User: The target is the N-terminal part of an L-threonine dehydrogenase from Bacilli.

Target sequence: MHKVMVTGCLGQIGSELVTQLRAQNGVDSVIATDIRRPDHNETVESGPFEVLDVTDYDRMLKIATDYQVDTLIHLAALLSAVAEERP

Starting nanobody: QVQLQESGGGLVQPGGSLRLSCAASGDGFDEYSMGWYRQAPGHQRELVAVKISEDLIWYTESVKGRFTISRDNARKMVYLQMNSLKPEDTAVYYCNARNLVIRLDNLRGDDYWGQGTQVTVSS

Modelled complex:
């Protein structure tokens, strides 16, 4: 089973993709992460979730080791889609 | 390092179709997730479609069922087929390459953009 870590999972794109991946490959195939943890959220409650600041490399590696993840789907990078307009 | 060049924009009537092309040159095309963004005058650039991997594609709600992103790795091409075009689709469309699917033993954060191609949908 291929396990992936998703960053930015609470955004519009991330929540849709986490739902899709969990439906396709199983709830435990995706470790959803976001810098925030809301009290009530379907993505947080539907499977594995960890709070992660993507600049915290040591914690990222810790989560990856704990969940046996080898691949990152880095959706937090898509938030920078407006970076040219906001230097 | 990849360089991107869009083409295929133009003027089209509502209900019409266009196919945008994005030609990539340089190294590493296969490593990138490919996306299309658009920006209308007075608006922020918005993500339209992204092909994260072979099996993982996302479209913004307003284009679902009308637009299809695809890629041809042998030719280093990315396409956006746009059907049933509406005036609100009028924008400059940009091709983007970035690392979204990243092996944890080889972290990368590259981000490349084309210059854009104008699409105008007008009756």
């Amino acid at each position: 089973m291929h396990k992936v870590m998703v960053t930015g999972c609470l955004g519009q794109i991330g929540s849709e993709l986490v739902t899709q991946l969990r439906a396709q490959n199983g709830v435990d195939s995706v470790i959803a992460t976001d810098i925030r943890r809301p009290d009530h959220n379907e993505t947080v409650e539907s499977g594995p979730f960890e709070v992660l600041d993507v600049t915290d490399y040591d914690r990222m590696l810790k989560i990856a080791t704990d969940y046996q993840v080898d691949t990152l789907i880095h959706l937090a990078a898509l938030l920078s889609a407006v970076a040219e307009e906001r230097p | 390092q990849v360089q991107l060049q869009e083409s295929g924009g133009g003027l089209v009537q509502p209900g019409g179709s266009l196919r945008l092309s994005c030609a990539a040159s340089g190294d590493g095309f296969d490593e990138y997730s490919m996306g299309w963004y658009r920006q209308a005058p007075g608006h922020q650039r918005e993500l339209v479609a992204v092909k994260i991997s072979e099996d993982l594609i996302w479209y913004t709600e307003s284009v679902k069922g009308r637009f299809t992103i695809s890629r041809d790795n042998a030719r280093k091409m990315v396409y956006l087929q746009m059907n049933s075009l509406k005036p609100e689709d009028t924008a400059v469309y940009y091709c983007n390459a970035r690392n979204l699917v990243i092996r944890l033993d080889n972290l990368r954060g590259d981000d490349y953009w084309g210059q854009g191609t104008q699409v105008t949908v007008s009756s």

All structures and binding outcomes here come from computation, not experiment.

Numbering each chain sequentially, what does I52W+L100Y do?

Model: The pair is predicted to destabilize the complex severely. Originally, Ile52 in CDR2 rests against target Leu17, while Leu100 in CDR3 meets target Leu78 and forms a backbone hydrogen bond with target His74. The mutant has no reliable placement. The aromatic rings may be too bulky, but neither can be blamed individually.

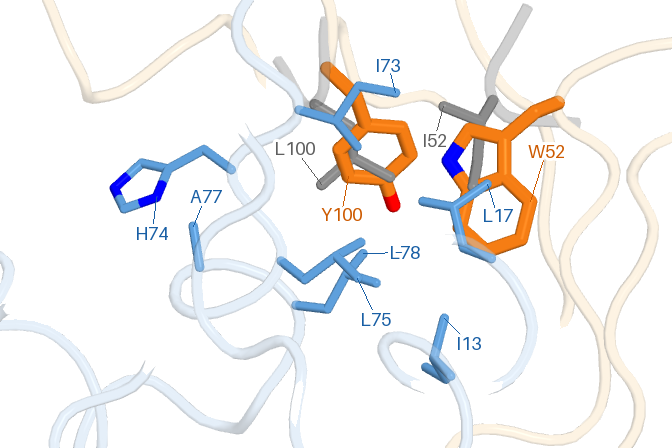
I52W+L100Y near target Leu17, His74 and Leu78, with old side chains gray, new ones orange and target residues blue. Here and below, any dashes link polar atoms that lie close in one sampled model; the text follows the consensus of the predictions, so the two can differ.

User: Back on the starting sequence, what about R98Y?

Model: It underperforms badly in silico. Arg98 in CDR3 lies against target Leu78 and hydrogen-bonds to the backbone of target Ala77. With tyrosine, no convincing bound arrangement emerges, suggesting that a rigid, neutral ring cannot replace this flexible, charged chain.

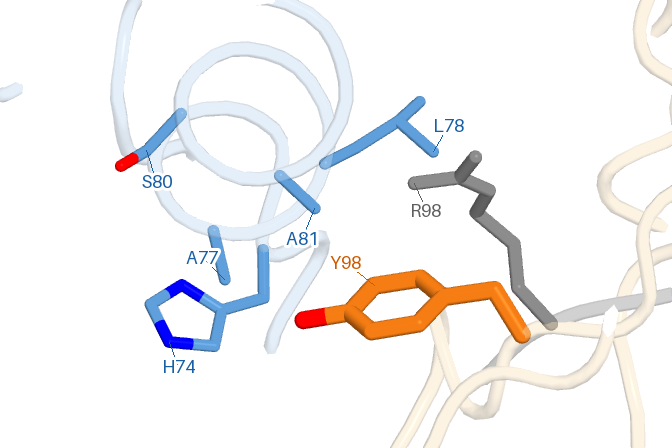
R98Y beside target Ala77, Leu78 and Ala81.

User: How does L104I fare?

Model: It is computed to be favorable and gives the new working design. This CDR3 residue keeps its packing and backbone hydrogen bond with target Asp70, but trades target Val69 for Met60 and Ala64. Moving the side-chain branch probably suits that hydrophobic helix surface. Binder Trp58 also stops packing against target Glu16.

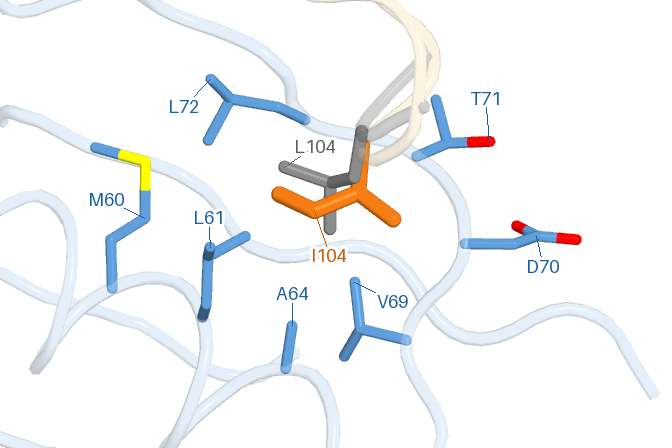
L104I among target Met60, Ala64, Val69 and Asp70.

User: What if L56F is added?

Model: The modelled interaction gets stronger, so Phe56 is carried forward. In CDR2, Leu56 contacts target Leu17 and Leu21, whereas phenylalanine covers Leu17 and Gln20. Target Glu16 loses its hydrogen bond with binder Trp58 and its salt bridge with binder Lys64. A broad ring against the helix may be worth more than those polar links.

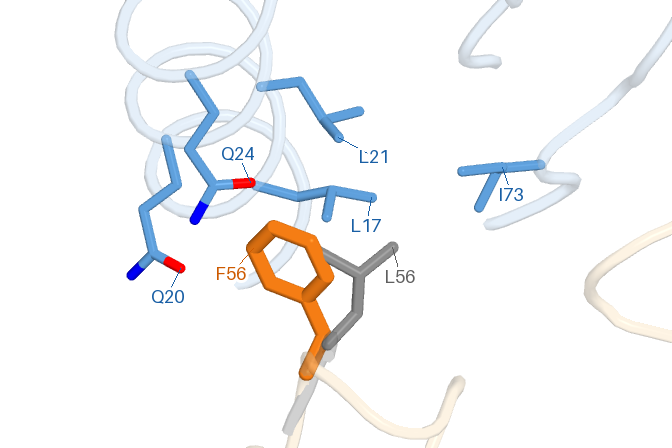
L56F with target Leu17, Gln20 and Leu21.

User: What happens with R98L+I104N?

Model: This is expected to hurt a great deal. Binder Leu98 still reaches target Leu78, but Asn104 keeps neither isoleucine's packing against target Ala64 and Asp70 nor its backbone bond, and the nanobody shifts. Losing a hydrophobic anchor is a plausible cause, though the charge removed at 98 could also matter.

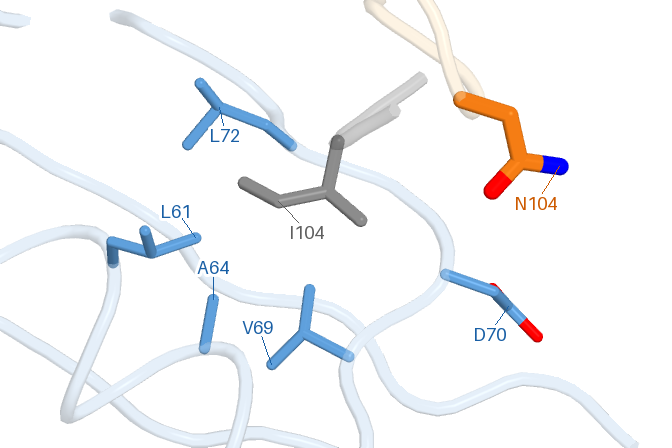
I104N near target Ala64, Val69 and Asp70.

User: And R98K?

Model: Predicted binding is essentially unchanged, so the working design keeps arginine. Lysine leans on target Leu78 as arginine does, and framework Tyr37 picks up a contact with target Ala81. Either long, positively charged side chain seems to serve.

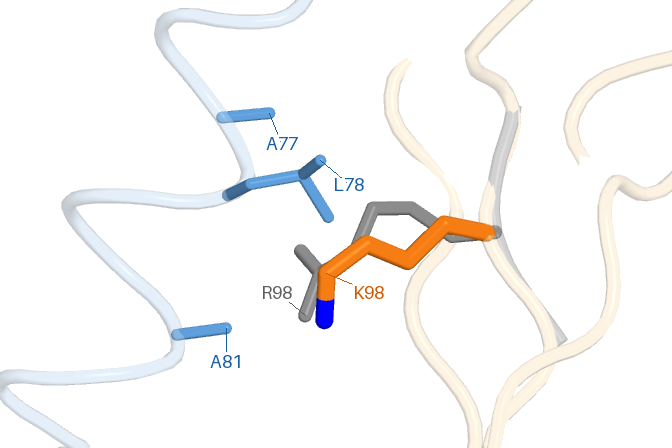
R98K alongside target Ala77, Leu78 and Ala81.

User: What does V101T do?

Model: It is computed to be unfavorable. Val101 in CDR3 only grazes target Thr71 and Leu72, and threonine brushes those and Ile73, so the contacts do not explain the loss. The shapes are similar, and a hydroxyl may simply suit this largely hydrophobic strand less than a methyl.

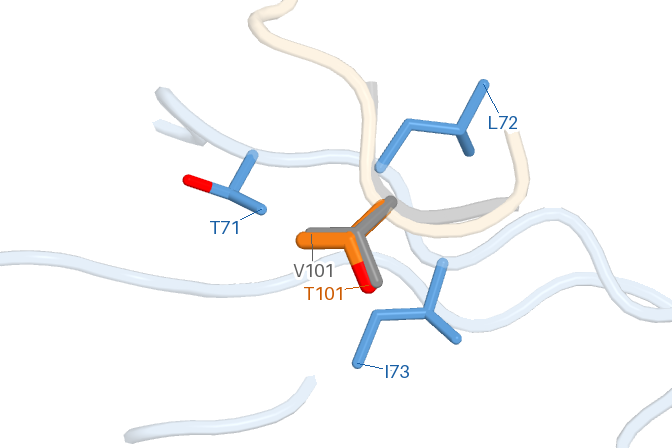
V101T next to target Thr71, Leu72 and Ile73.

User: How about L100N?

Model: The modelled interaction gets much weaker. Binder Asn100 retains the backbone pairing with target His74 and adds a hydrogen bond to that residue's backbone. However, leucine's contact with target Leu78 disappears and the binder moves. The added polar bond apparently cannot make up for the hydrophobic packing.

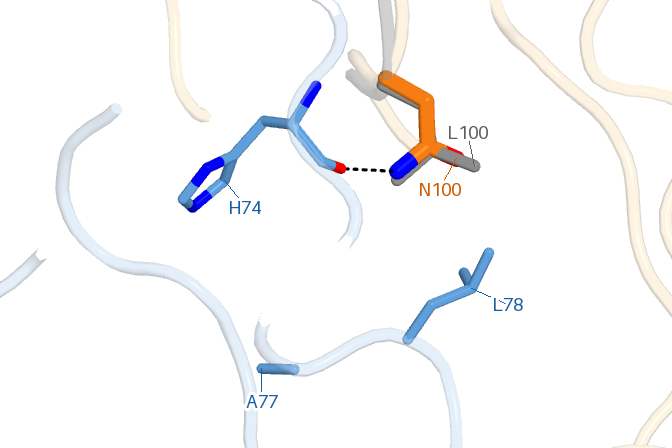
L100N with target His74, Ala77 and Leu78.

User: What comes of F56I+L100P?

Model: This design underperforms by a wide margin in silico. Beforehand, binder Phe56 covers target Leu17 and Gln20, and binder Leu100 engages target His74 and Leu78. Afterward, the nanobody cannot be placed with confidence. Proline lacks a backbone amide hydrogen and could disrupt strand pairing, but its effect is not separated from the loss of the ring at 56.

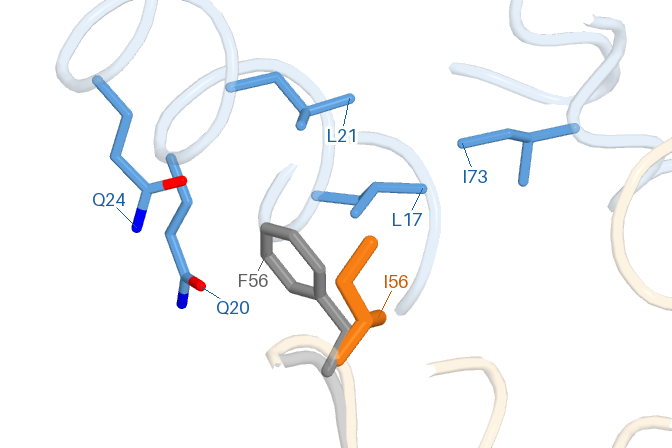
F56I overlaid on the earlier design's pose, near target Leu17, Gln20 and Leu21.

User: What about R98K+I102M?

Model: Together they are predicted to stabilize the complex, and both enter the working design. Binder Lys98 maintains the contact with target Leu78. In CDR3, Met102 keeps the backbone bond to target Leu72 and the packing against His74, but gives up isoleucine's packing against Leu72. Binder Leu107 now meets that leucine, and binder Val101 settles against target Ile73.

Since R98K alone is neutral, methionine probably supplies the gain, perhaps because its flexible chain lets its neighbors fit more closely.

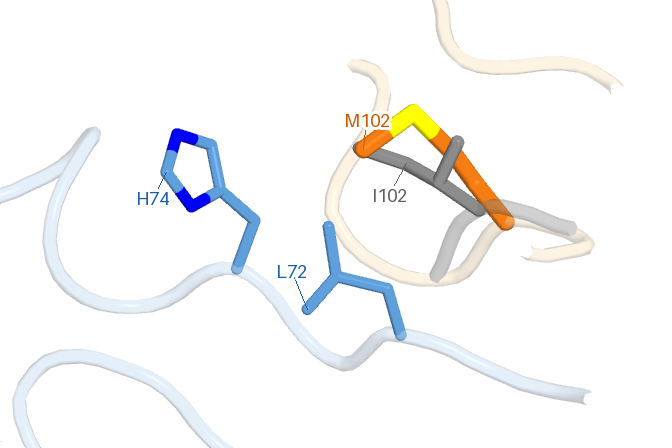
I102M beside target Leu72 and His74.

User: From there, how does D55T+M102V compare?

Model: It is expected to hurt. In CDR2, Thr55 preserves aspartate's backbone hydrogen bond to target Gln20. Binder Val102 stays backbone-paired with target Leu72 but packs against it instead of His74, while binder Leu107 moves from target Leu72 to Tyr57. The shorter, branched residue may undo the fit that methionine allows, although D55T could contribute.

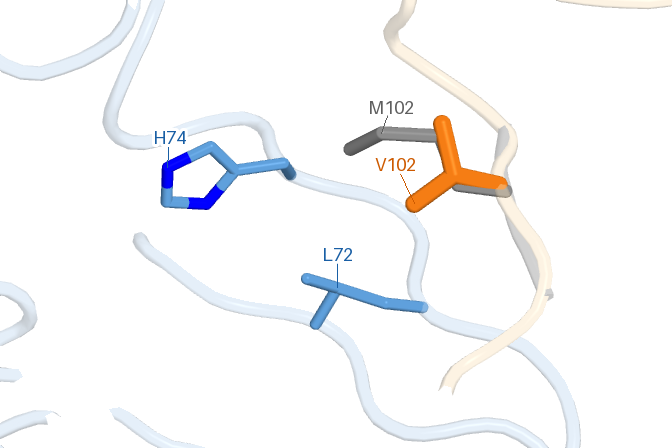
M102V with target Leu72 and His74.

User: And E54D+L100V?

Model: The modelled interaction holds about level, and neither mutation is adopted. CDR2 position 54 has no lasting target contact with either acid. Binder Val100 reproduces leucine's backbone bond to target His74 and its packing against Leu78. New contacts from binder Val50 to target Leu78 and binder Lys98 to target Ala77 bring no net benefit.

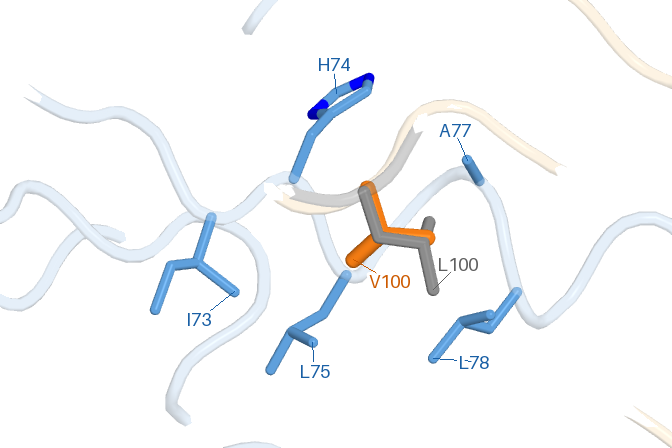
L100V near target His74, Leu75 and Leu78.

User: What does L100V do alone?

Model: It is computed to be neutral, so leucine stays. Valine again holds target His74 and Leu78, while binder Lys98 reaches target Ala77 and framework Lys64 forms a salt bridge with target Glu16. Set beside L100N, this suggests that hydrophobic character matters more here than exact length.

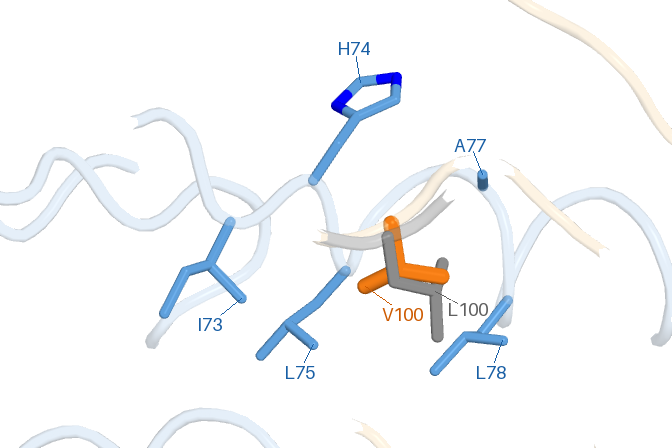
L100V alongside target His74, Ala77 and Leu78.

User: What is the effect of K98H?

Model: It is predicted to destabilize the complex. Binder Lys98 lies against target Leu78, whereas histidine contacts Ala77 instead. Histidine is shorter and mostly uncharged, so this fits a preference for reach, flexibility or positive charge, as the tyrosine result does.

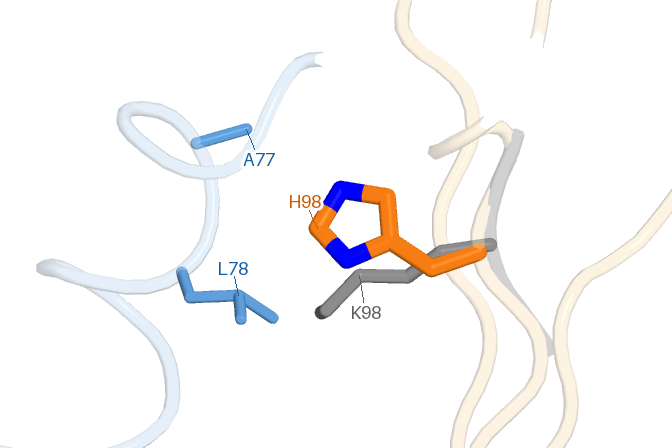
K98H next to target Ala77 and Leu78.

User: How does I52N turn out?

Model: It is computed to be highly unfavorable. In the working design, Ile52 only skims target Ile13, Ile73 and Leu75, and asparagine makes no persistent contact. Nearby, binder Asp55 loses its bond to target Gln20, and binder Phe56 comes away from target Glu16 and Gln20. New contacts from binder Leu47 to target Leu78 and binder Trp58 to target Gln12 do not compensate. Ile52 may help seat CDR2 over a hydrophobic patch despite its light touch.

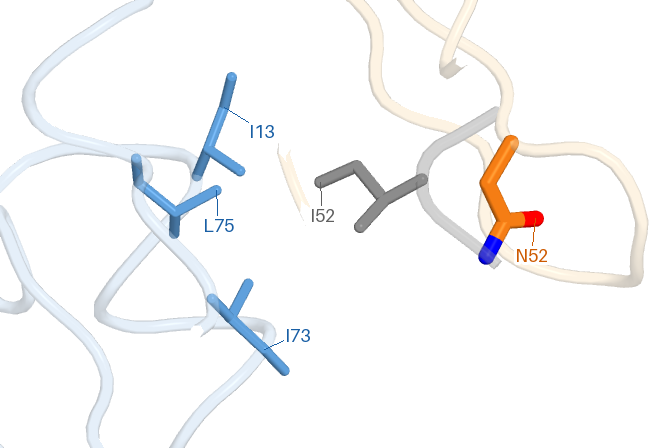
I52N among target Ile13, Ile73 and Leu75.

User: What about W58T+L107Y?

Model: The modelled interaction gets weaker. In CDR3, Tyr107 keeps leucine's contact with target Leu72, adds target Tyr57 and His74, and hydrogen-bonds to that histidine. Binder Met102 and Ile104 gain packing too. In CDR2, Thr58 still touches target Ile13, as tryptophan does. These contacts do not account for the decline. Losing tryptophan's large surface or accommodating tyrosine could each carry a cost.

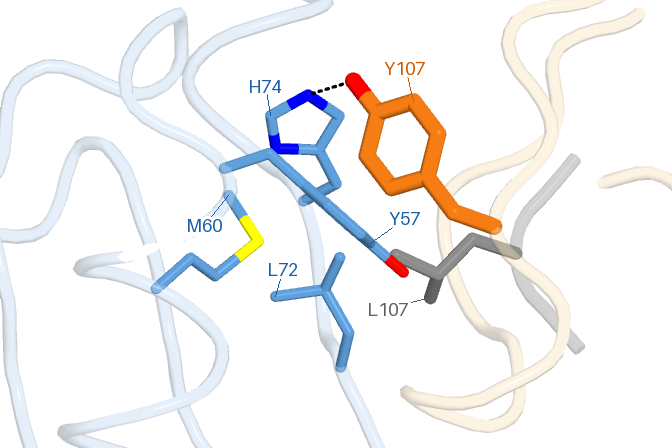
L107Y with target Tyr57, Met60, Leu72 and His74.

User: Which design is best overall, and what does this target want from a binder?

Model: The best carries L56F+R98K+I102M+L104I. It far outperforms the starting nanobody in silico, and its interface is confidently predicted.

Final sequence: QVQLQESGGGLVQPGGSLRLSCAASGDGFDEYSMGWYRQAPGHQRELVAVKISEDFIWYTESVKGRFTISRDNARKMVYLQMNSLKPEDTAVYYCNAKNLVMRIDNLRGDDYWGQGTQVTVSS

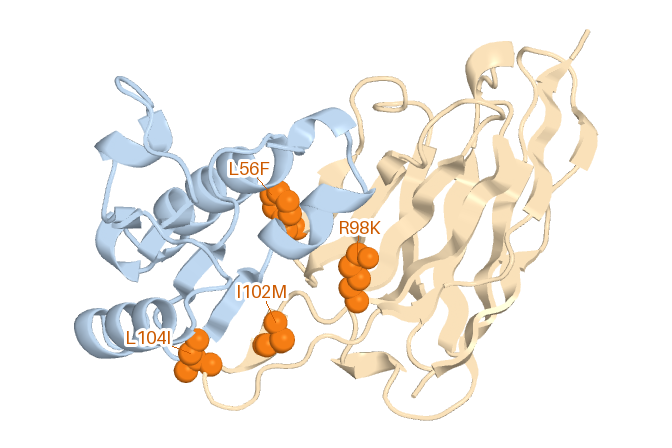
The final complex, with the target pale blue, the binder pale orange and the side chains that differ from the start as orange spheres.

The predictions favor a CDR3 that runs along the target's strand, with binder positions 100, 102 and 104 backbone-bonded to target His74, Leu72 and Asp70, respectively. Aliphatic side chains complete that fit: leucine or valine at 100 against target Leu78, methionine at 102 against target His74, and isoleucine at 104 against target Ala64. Binder Val101 and Leu107 cover target Ile73 and Leu72, and position 98 does best with lysine or arginine.

In CDR2, the predictions favor phenylalanine at 56 against the target helix bearing Glu16, Leu17 and Gln20, with isoleucine retained at 52. The best design also keeps Trp58 against target Ile13 and Asp55 bonded to target Gln20, though neither is varied alone.

They disfavor asparagine at binder positions 52 and 100, threonine at 101, and tyrosine or histidine at 98. Tryptophan at 52, tyrosine or proline at 100, and asparagine at 104 are suspect, but appear only in paired mutations. Overall, well-fitted hydrophobic packing around intact backbone pairing is expected to help more than extra hydrogen bonds or salt bridges.